# Fitting an antibody to the helices of a plant glutaredoxin

A leucine on one of the target's helices meets all three heavy-chain binding loops of the antibody Fv studied here. The target is a glutaredoxin domain-containing protein from flowering plants (Magnoliopsida). Every structure and every effect on binding below comes from calculation, not experiment.

Target sequence: MADRLAKLSAEKAVVIFTMSQCSMSHTVASLFSDLGVCAAVHELDKDPWGRDMERELARRLGRSPPVPAVFIGGKLIGSTDRVMSLHLSGKLVPMLKGAGAMWL

Starting design: VH: QVQLVQSGAEVKKPGASVKVSCKASGYTFTNYYMHWVRQAPGQGLEWIGYIFHFYGITYYNQKFKNRVTMTRDTSTSTAYMELSRLRSEDTAVYYCARSPPGKSEGDEEYIIWGQGTTLTVSS VL: DIQMTQSPSSLSASVGDRVTITCKASQSDYDDDDNDLNWYQQKPGKAPKLLIYAASYLQSGVPSRFSGSGSGTDFTLTISPVQAEDFATYYCQQHMDLPVTFGAGTKLELK

In silico complex, binder last:
Amino acid sequence: MADRLAKLSAEKAVVIFTMSQCSMSHTVASLFSDLGVCAAVHELDKDPWGRDMERELARRLGRSPPVPAVFIGGKLIGSTDRVMSLHLSGKLVPMLKGAGAMWL
Amino acid sequence: QVQLVQSGAEVKKPGASVKVSCKASGYTFTNYYMHWVRQAPGQGLEWIGYIFHFYGITYYNQKFKNRVTMTRDTSTSTAYMELSRLRSEDTAVYYCARSPPGKSEGDEEYIIWGQGTTLTVSS
Amino acid sequence: DIQMTQSPSSLSASVGDRVTITCKASQSDYDDDDNDLNWYQQKPGKAPKLLIYAASYLQSGVPSRFSGSGSGTDFTLTISPVQAEDFATYYCQQHMDLPVTFGAGTKLELK
Repeated sequence: MADRLAKLSAEKAVVIFTMSQCSMSHTVASLFSDLGVCAAVHELDKDPWGRDMERELARRLGRSPPVPAVFIGGKLIGSTDRVMSLHLSGKLVPMLKGAGAMWL
Repeated sequence: QVQLVQSGAEVKKPGASVKVSCKASGYTFTNYYMHWVRQAPGQGLEWIGYIFHFYGITYYNQKFKNRVTMTRDTSTSTAYMELSRLRSEDTAVYYCARSPPGKSEGDEEYIIWGQGTTLTVSS
Repeated sequence: DIQMTQSPSSLSASVGDRVTITCKASQSDYDDDDNDLNWYQQKPGKAPKLLIYAASYLQSGVPSRFSGSGSGTDFTLTISPVQAEDFATYYCQQHMDLPVTFGAGTKLELK
């Protein structure tokens, strides 16, 4: 379980864990796409270990539901509010560049 | 020139709702945040939340979370803030304010404010 | 949440004086020393006007008698020399983390 989450979260420079019915995850992925970043999206409700990963993400974020949960460079950044906070303050793009994500 | 023009003054009774508009001109509306800030008579500034217009992504101050809705109409470059279940404590001037993602570039004004909309909530 | 403690709540000054207003953040920004702090001037019946952004950068069109300094948790707005049009209320505002918060304000009055 922990190994699967760690593996998936490091798959690409930006990884988003979500549920298939989560419209906010689509919106967050679109923000990354407009910045030139293709995020990997993992739907927890379609994964055999999804319930366990959801529980672990909720523990790490201190919230339930924990989706969308966003990793940049393998590091858990947070959910929508954190991503938008970084975007508003002008810190998101430098973070993406530091993770090697801004080459698209 | 960049301009934010807000709707006119409102008088409401407790329990009602109000919807304030903020029409933007002179810039690319969708690439900016619109913040809503209020100021009760004789008091300081209180941040209500924002909407990022391109995606409609919102964040609300927890104080208002269950009573506020922020929307926009990108075709008219207009932001809206609706506050429900009004109380006398909601009497204030309500401002919209535009901010870019990060710092403004070059000679463009960084934060632009609307003129304010006065809301009076009285029985 | 980051609370901004602004002091003093009011002060009196004469034209020509140097005045200093301070804001202290309850905590610093996440993981950096960027200074996402703004200073505003507000006159009665008017919207706030941006004076200083990023703690120390003067907004275009704002007179150079306004200056900002500080980083981390301690920030200062200085007006020198005070002019007749500077009697107003001043607010600091942080956007280092959400929610955005303001100081309680400092009213600068003619002595």

That leucine is target Leu88, in a mostly helical site spanning Met24 to Asp34 and Thr80 to Lys91. Antibody residues are marked HC (heavy chain) or LC (light chain) and numbered sequentially along each chain. Unmarked residues belong to the target. Each mutant is made from the running best and compared with it, and a mutation is carried forward only if the mutant ranks higher.

## CDR-L1 and the Lys91 edge

Q: LC Asp32 has no lasting contact with the target. What does LC Asp32→Trp do?

A: Predicted binding is essentially unchanged. The tryptophan rests against Lys91 while LC Tyr30 loses Arg82, so gain and loss may cancel.

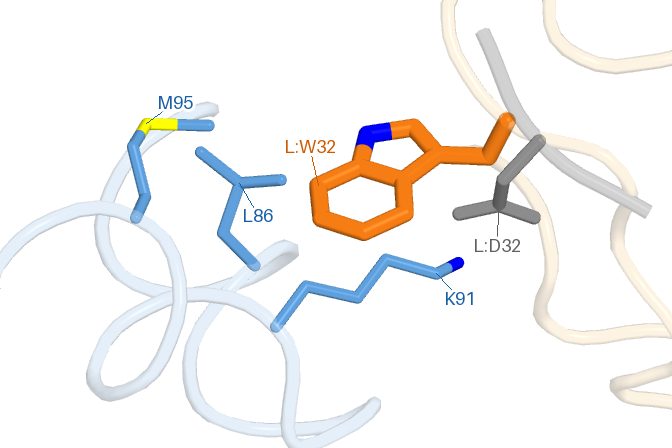
LC Asp32→Trp near Leu86, Lys91 and Met95, with the old side chain gray, the new one orange and target residues blue. Each close-up shows one of several predicted models, with close polar atoms joined by dashes; some don't hold up in repeat predictions, and the text doesn't count them.

Q: LC Asp36 forms a salt bridge with Lys91. How does the longer acid of LC Asp36→Glu fare?

A: It ranks about the same. Glutamate trades the bridge for contact with Ser89, suggesting that this particular pairing is replaceable.

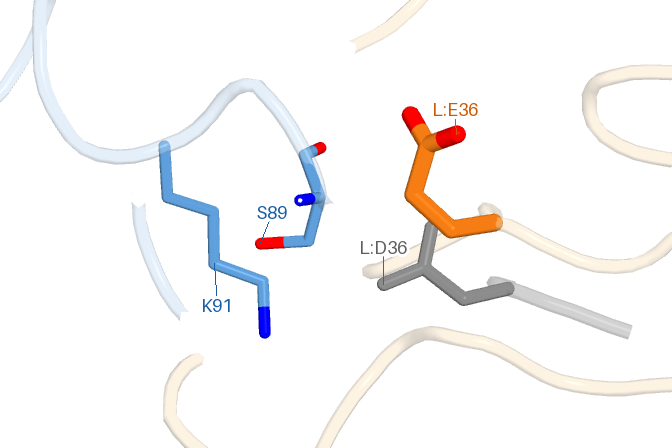
LC Asp36→Glu beside target Ser89 and Lys91.

## Heavy-chain loops across the helices

Q: HC Tyr55 lies against Thr27, Ser30 and Leu31, and hydrogen-bonds to Asp34 and the Ser30 backbone. What follows from HC Tyr55→Thr?

A: Predicted binding is sharply reduced. The mutant cannot be reliably placed on the target. Threonine keeps a hydroxyl but probably lacks the reach and surface of the ring.

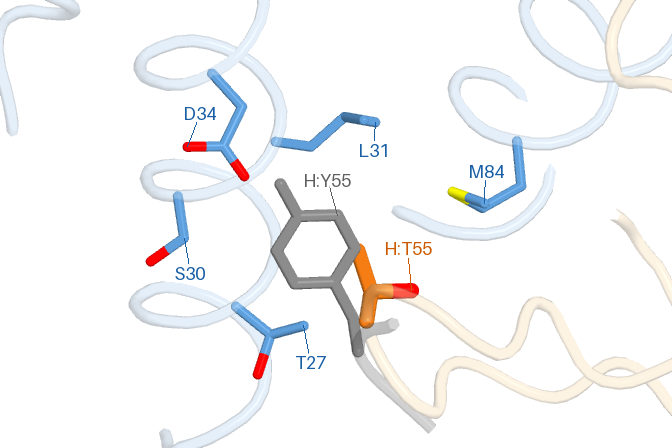
HC Tyr55→Thr laid onto the earlier pose, near target Thr27, Ser30, Leu31 and Asp34.

Q: HC Ser99 only grazes Leu88. What happens with HC Ser99→Gln?

A: This mutant ranks higher and becomes the running best. Glutamine settles against Leu88, and its longer reach apparently outweighs two losses: HC His35 loosens from that leucine, and HC Tyr55 drops its hydrogen bond to Ser30.

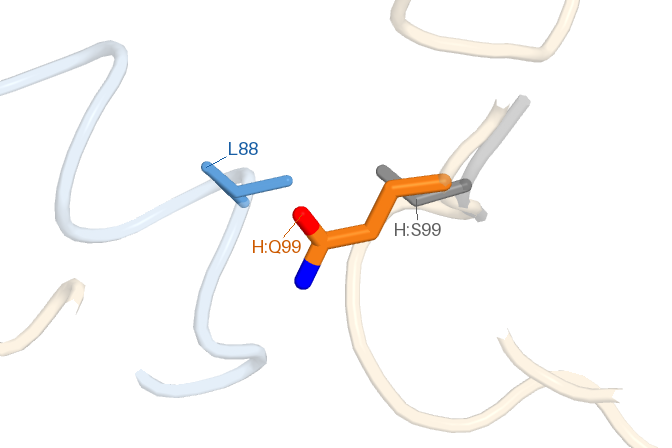
HC Ser99→Gln beside target Leu88.

Q: HC Ile57 nestles among Met24, Thr27 and Met84. How is HC Ile57→Arg received?

A: It is strongly disfavored by the calculation, which yields no trustworthy binding arrangement. A long, charged side chain likely suits this largely nonpolar patch poorly.

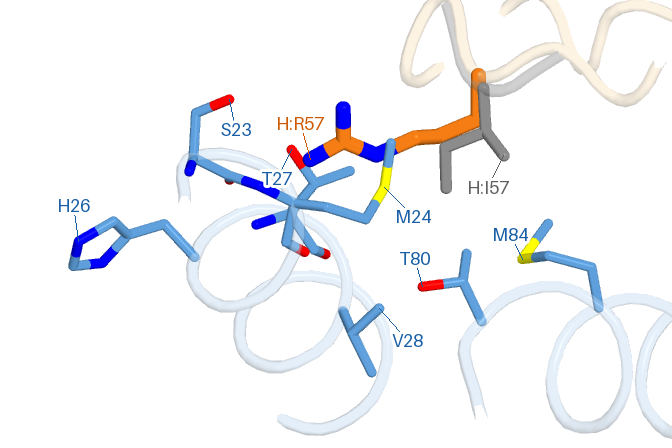
HC Ile57→Arg laid onto the earlier pose, near target Met24, Thr27 and Met84.

## Around Ser85 and Leu88

Q: LC Asp97 brushes Arg82 and Ser85. Does LC Asp97→Ser matter?

A: The ranking hardly moves. Serine makes no persistent target contact, so the acid's glancing contacts probably contribute little.

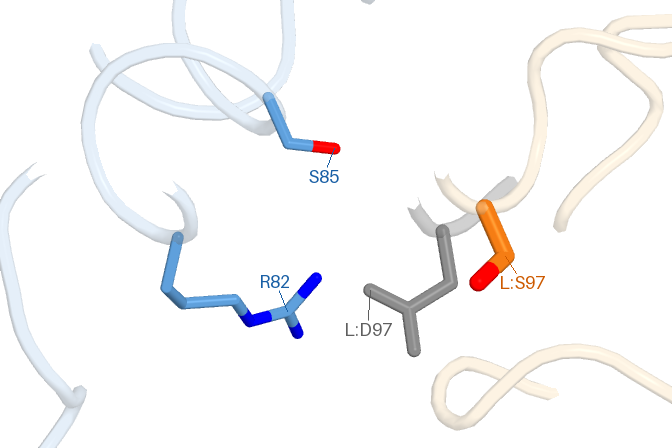
LC Asp97→Ser near target Arg82 and Ser85.

Q: HC Tyr33 presses against Met84, His87 and Leu88, and hydrogen-bonds to His87 and the Met84 backbone. What if HC Tyr33→Phe removes its hydroxyl?

A: Predicted binding stays about level. The ring keeps its neighbors without the hydrogen bonds, suggesting that packing is its main job. New contacts may also compensate: HC His35 meets Leu88, while LC Asp36 and LC His95 hydrogen-bond to Ser89.

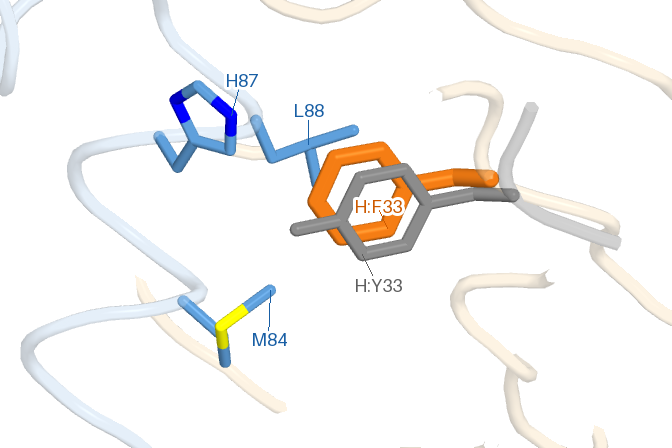
HC Tyr33→Phe with target Met84, His87 and Leu88.

Q: In the running best, HC His35 only skims Leu88. What comes of HC His35→Met?

A: The mutation is expected to reduce affinity. Methionine does pack against Leu88, and HC Tyr55 regains its bond to Ser30, but LC His95 loses Ser89. These mixed changes do not clearly explain the drop.

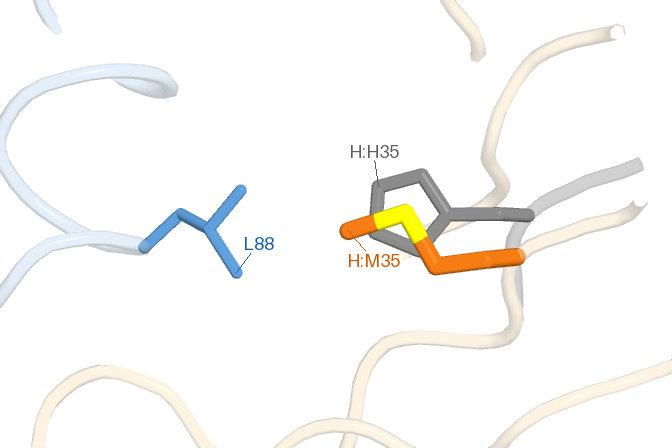
HC His35→Met beside target Leu88.

## The Thr27 to Asp34 face

Q: HC Tyr55 still covers Thr27, Ser30 and Leu31 and hydrogen-bonds to Asp34. Where does HC Tyr55→Asn rank?

A: It ranks far lower, and its placement on the target is uncertain. Asparagine, like threonine, can form hydrogen bonds, so the two results suggest that a small polar group cannot replace the long aromatic side chain.

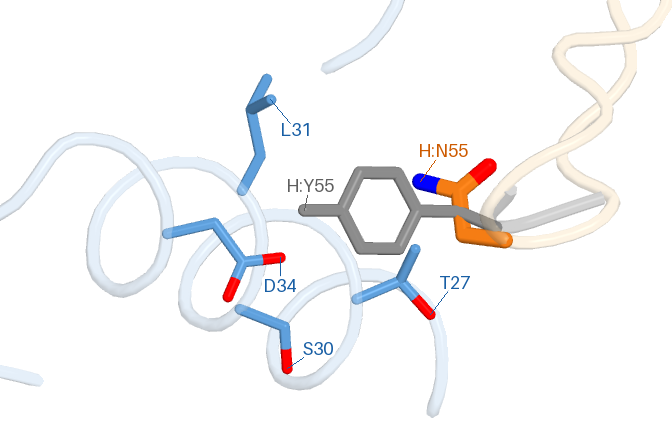
HC Tyr55→Asn laid onto the earlier pose, near target Thr27, Ser30, Leu31 and Asp34.

## Light-chain loops from Ser85 to Lys91

Q: LC Val100 makes no consistent target contact. What is the effect of LC Val100→Tyr?

A: It is predicted to boost binding and joins the running best. Tyrosine reaches Leu88, plausibly burying more of that hydrophobic side chain. Meanwhile HC Gly102 gains a backbone hydrogen bond with His87, and LC His95 leaves Ser89.

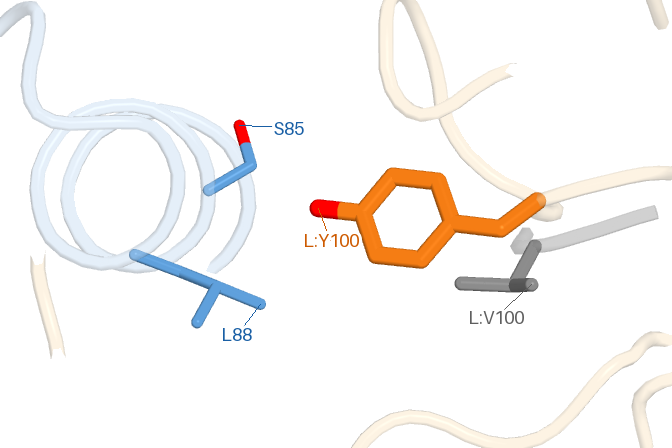
LC Val100→Tyr near target Ser85 and Leu88.

Q: LC Asp36 now makes only light contact with Ser89 and Lys91. How does LC Asp36→Ala compare?

A: Predicted binding is reduced. Alanine holds no target contact, and the bond between HC Gly102 and His87 disappears. Since glutamate is tolerated here, an acid near Lys91 may help even without a fixed salt bridge.

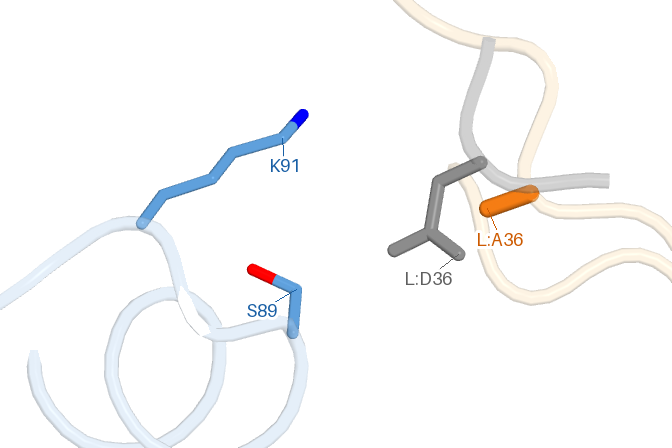
LC Asp36→Ala near target Ser89 and Lys91.

Q: LC Leu98 leans on Ser85. What about its isomer, through LC Leu98→Ile?

A: The calculation disfavors it. Isoleucine merely brushes Asp81 and Ser85, perhaps because branching nearer the backbone spoils the fit.

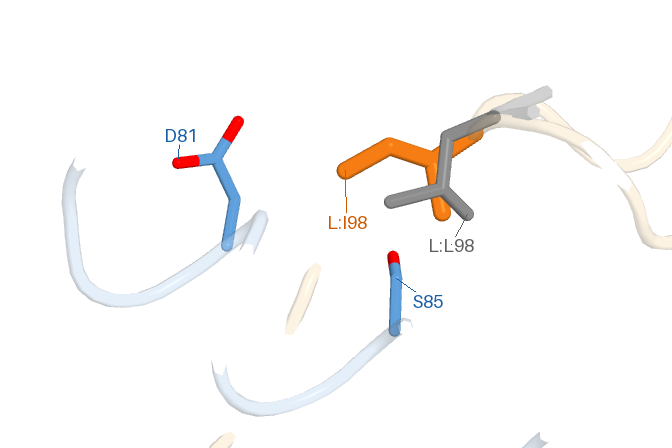
LC Leu98→Ile near target Asp81 and Ser85.

## CDR-H2 and the target's aspartates

Q: HC Tyr59 sits against Asp81. What does HC Tyr59→Ile change?

A: Predicted binding is much the same. Isoleucine also contacts Asp81, so an aromatic ring seems optional here.

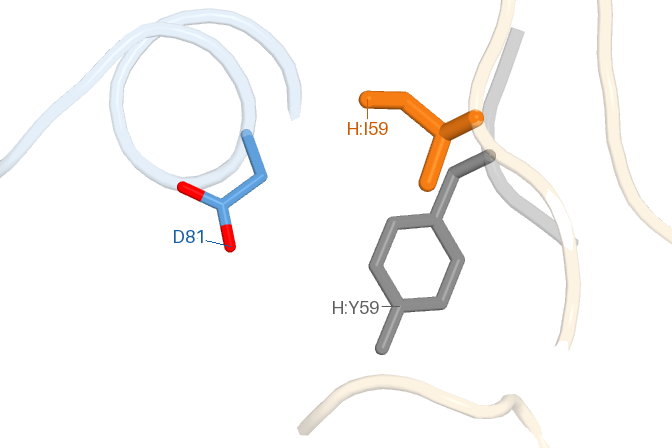
HC Tyr59→Ile beside target Asp81.

Q: HC Phe54 just reaches target Asp34. How does HC Phe54→Lys turn out?

A: It is expected to enhance affinity, and this mutant becomes the running best. Lysine forms a salt bridge with target Asp34, and its positive charge likely suits the carboxylate better than a nonpolar ring does.

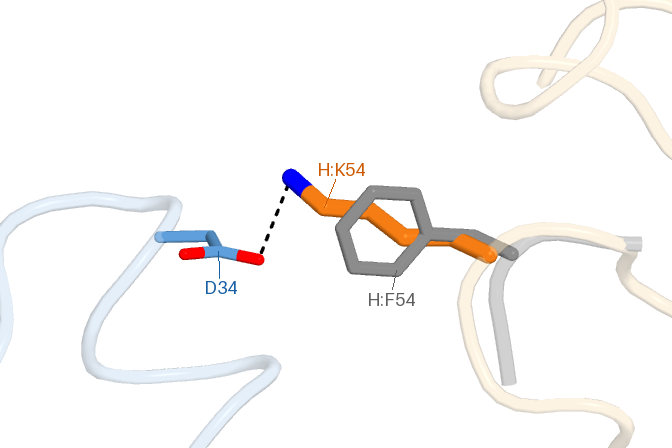
HC Phe54→Lys beside target Asp34.

## The CDR3 loops at Leu88

Q: LC His95 no longer has a stable target contact. What results from LC His95→Ile?

A: The mutant ranks roughly level with the running best. Isoleucine grazes Leu88 and LC Asp36 recovers its salt bridge with Lys91, apparently with little net benefit.

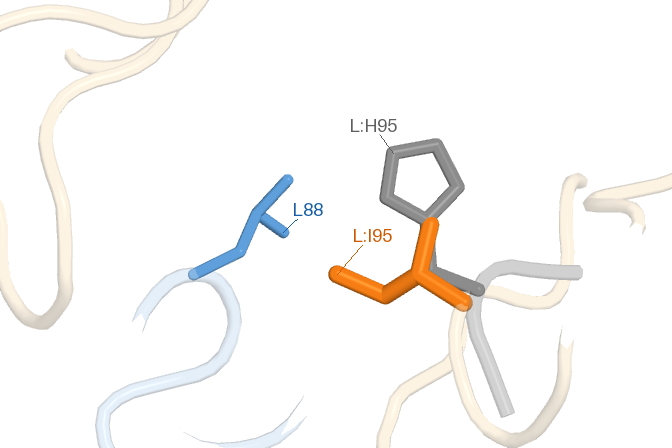
LC His95→Ile near target Leu88.

Q: HC Gly102 and Leu88 share a hydrogen bond between their backbones. What happens when HC Gly102→Gln adds a side chain?

A: The mutation is predicted to diminish binding greatly. Glutamine keeps no regular target contact, although hydrogen bonds appear between the HC Pro101 and Gly90 backbones and between LC Tyr100 and Ser85. Glycine's small size or flexibility probably permits the loop's close approach to Leu88.

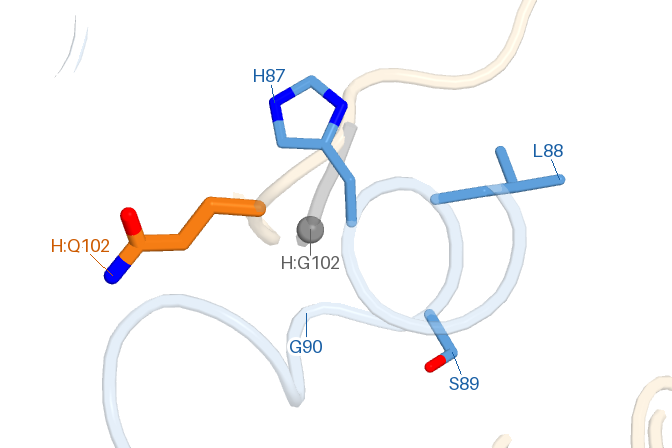
HC Gly102→Gln near target His87, Leu88, Ser89 and Gly90.

Q: LC Tyr100 rests on Leu88. How does LC Tyr100→Leu fare?

A: It ranks lower. Leucine, like the original valine, makes no sustained target contact, suggesting that hydrophobicity is insufficient without the ring's reach.

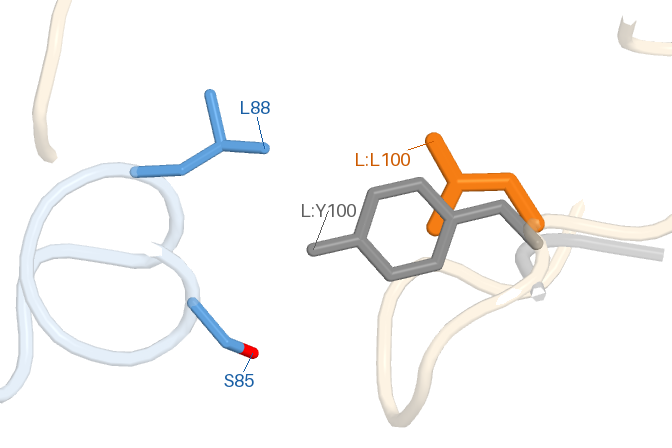
LC Tyr100→Leu near target Ser85 and Leu88.

## Within the CDR-H2 loop

Q: HC His53 has no settled contact with the target. What does HC His53→Pro do?

A: Predicted binding is about unchanged. Proline also stays off the target, while HC Ile57 gains contact with Thr80 and HC Tyr55 loses a hydrogen bond to the Ser30 backbone. The loop seems to absorb the stiffer residue with small adjustments.

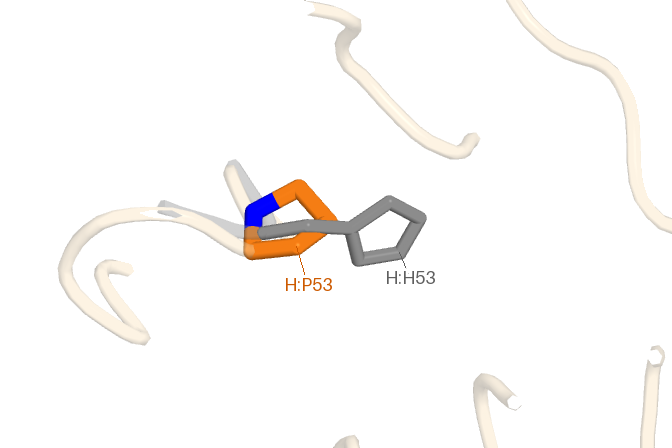
HC His53→Pro, with no target residue close enough to draw.

## The whole interface

The best design overall carries HC Ser99→Gln, LC Val100→Tyr and HC Phe54→Lys. It ranks far higher than the start, and its interface is predicted with confidence.

Final design: VH: QVQLVQSGAEVKKPGASVKVSCKASGYTFTNYYMHWVRQAPGQGLEWIGYIFHKYGITYYNQKFKNRVTMTRDTSTSTAYMELSRLRSEDTAVYYCARQPPGKSEGDEEYIIWGQGTTLTVSS VL: DIQMTQSPSSLSASVGDRVTITCKASQSDYDDDDNDLNWYQQKPGKAPKLLIYAASYLQSGVPSRFSGSGSGTDFTLTISPVQAEDFATYYCQQHMDLPYTFGAGTKLELK

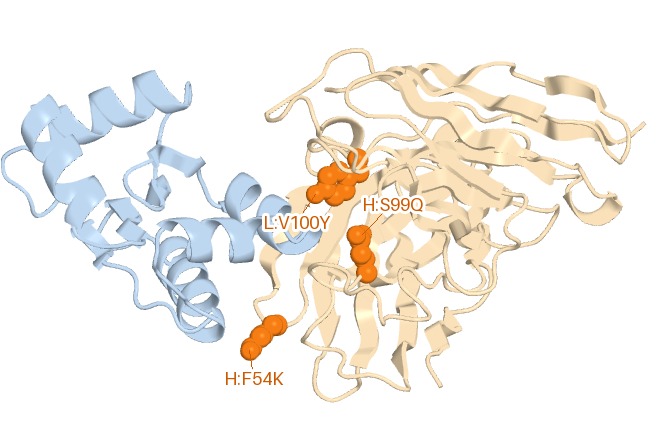
The final complex, with the target pale blue, the antibody pale orange and side chains that differ from the start as orange spheres.

The predictions favor a binder that surrounds target Leu88, with a long glutamine at HC 99, a tyrosine at LC 100 and a glycine at HC 102 for the backbone hydrogen bond. At HC 33, either tyrosine or phenylalanine covers Met84, His87 and Leu88. Along the stretch from Met24 to Asp34, they favor tyrosine at HC 55, nonpolar isoleucine at HC 57 and a positive charge at HC 54. An acid at LC 36, leucine at LC 98 and histidine at HC 35 are also worth keeping.

The changes most disfavored are small polar residues at HC 55, arginine at HC 57 and glutamine at HC 102. By contrast, LC 32, LC 95, LC 97, HC 53 and HC 59 each accept the one substitution tried with little predicted effect.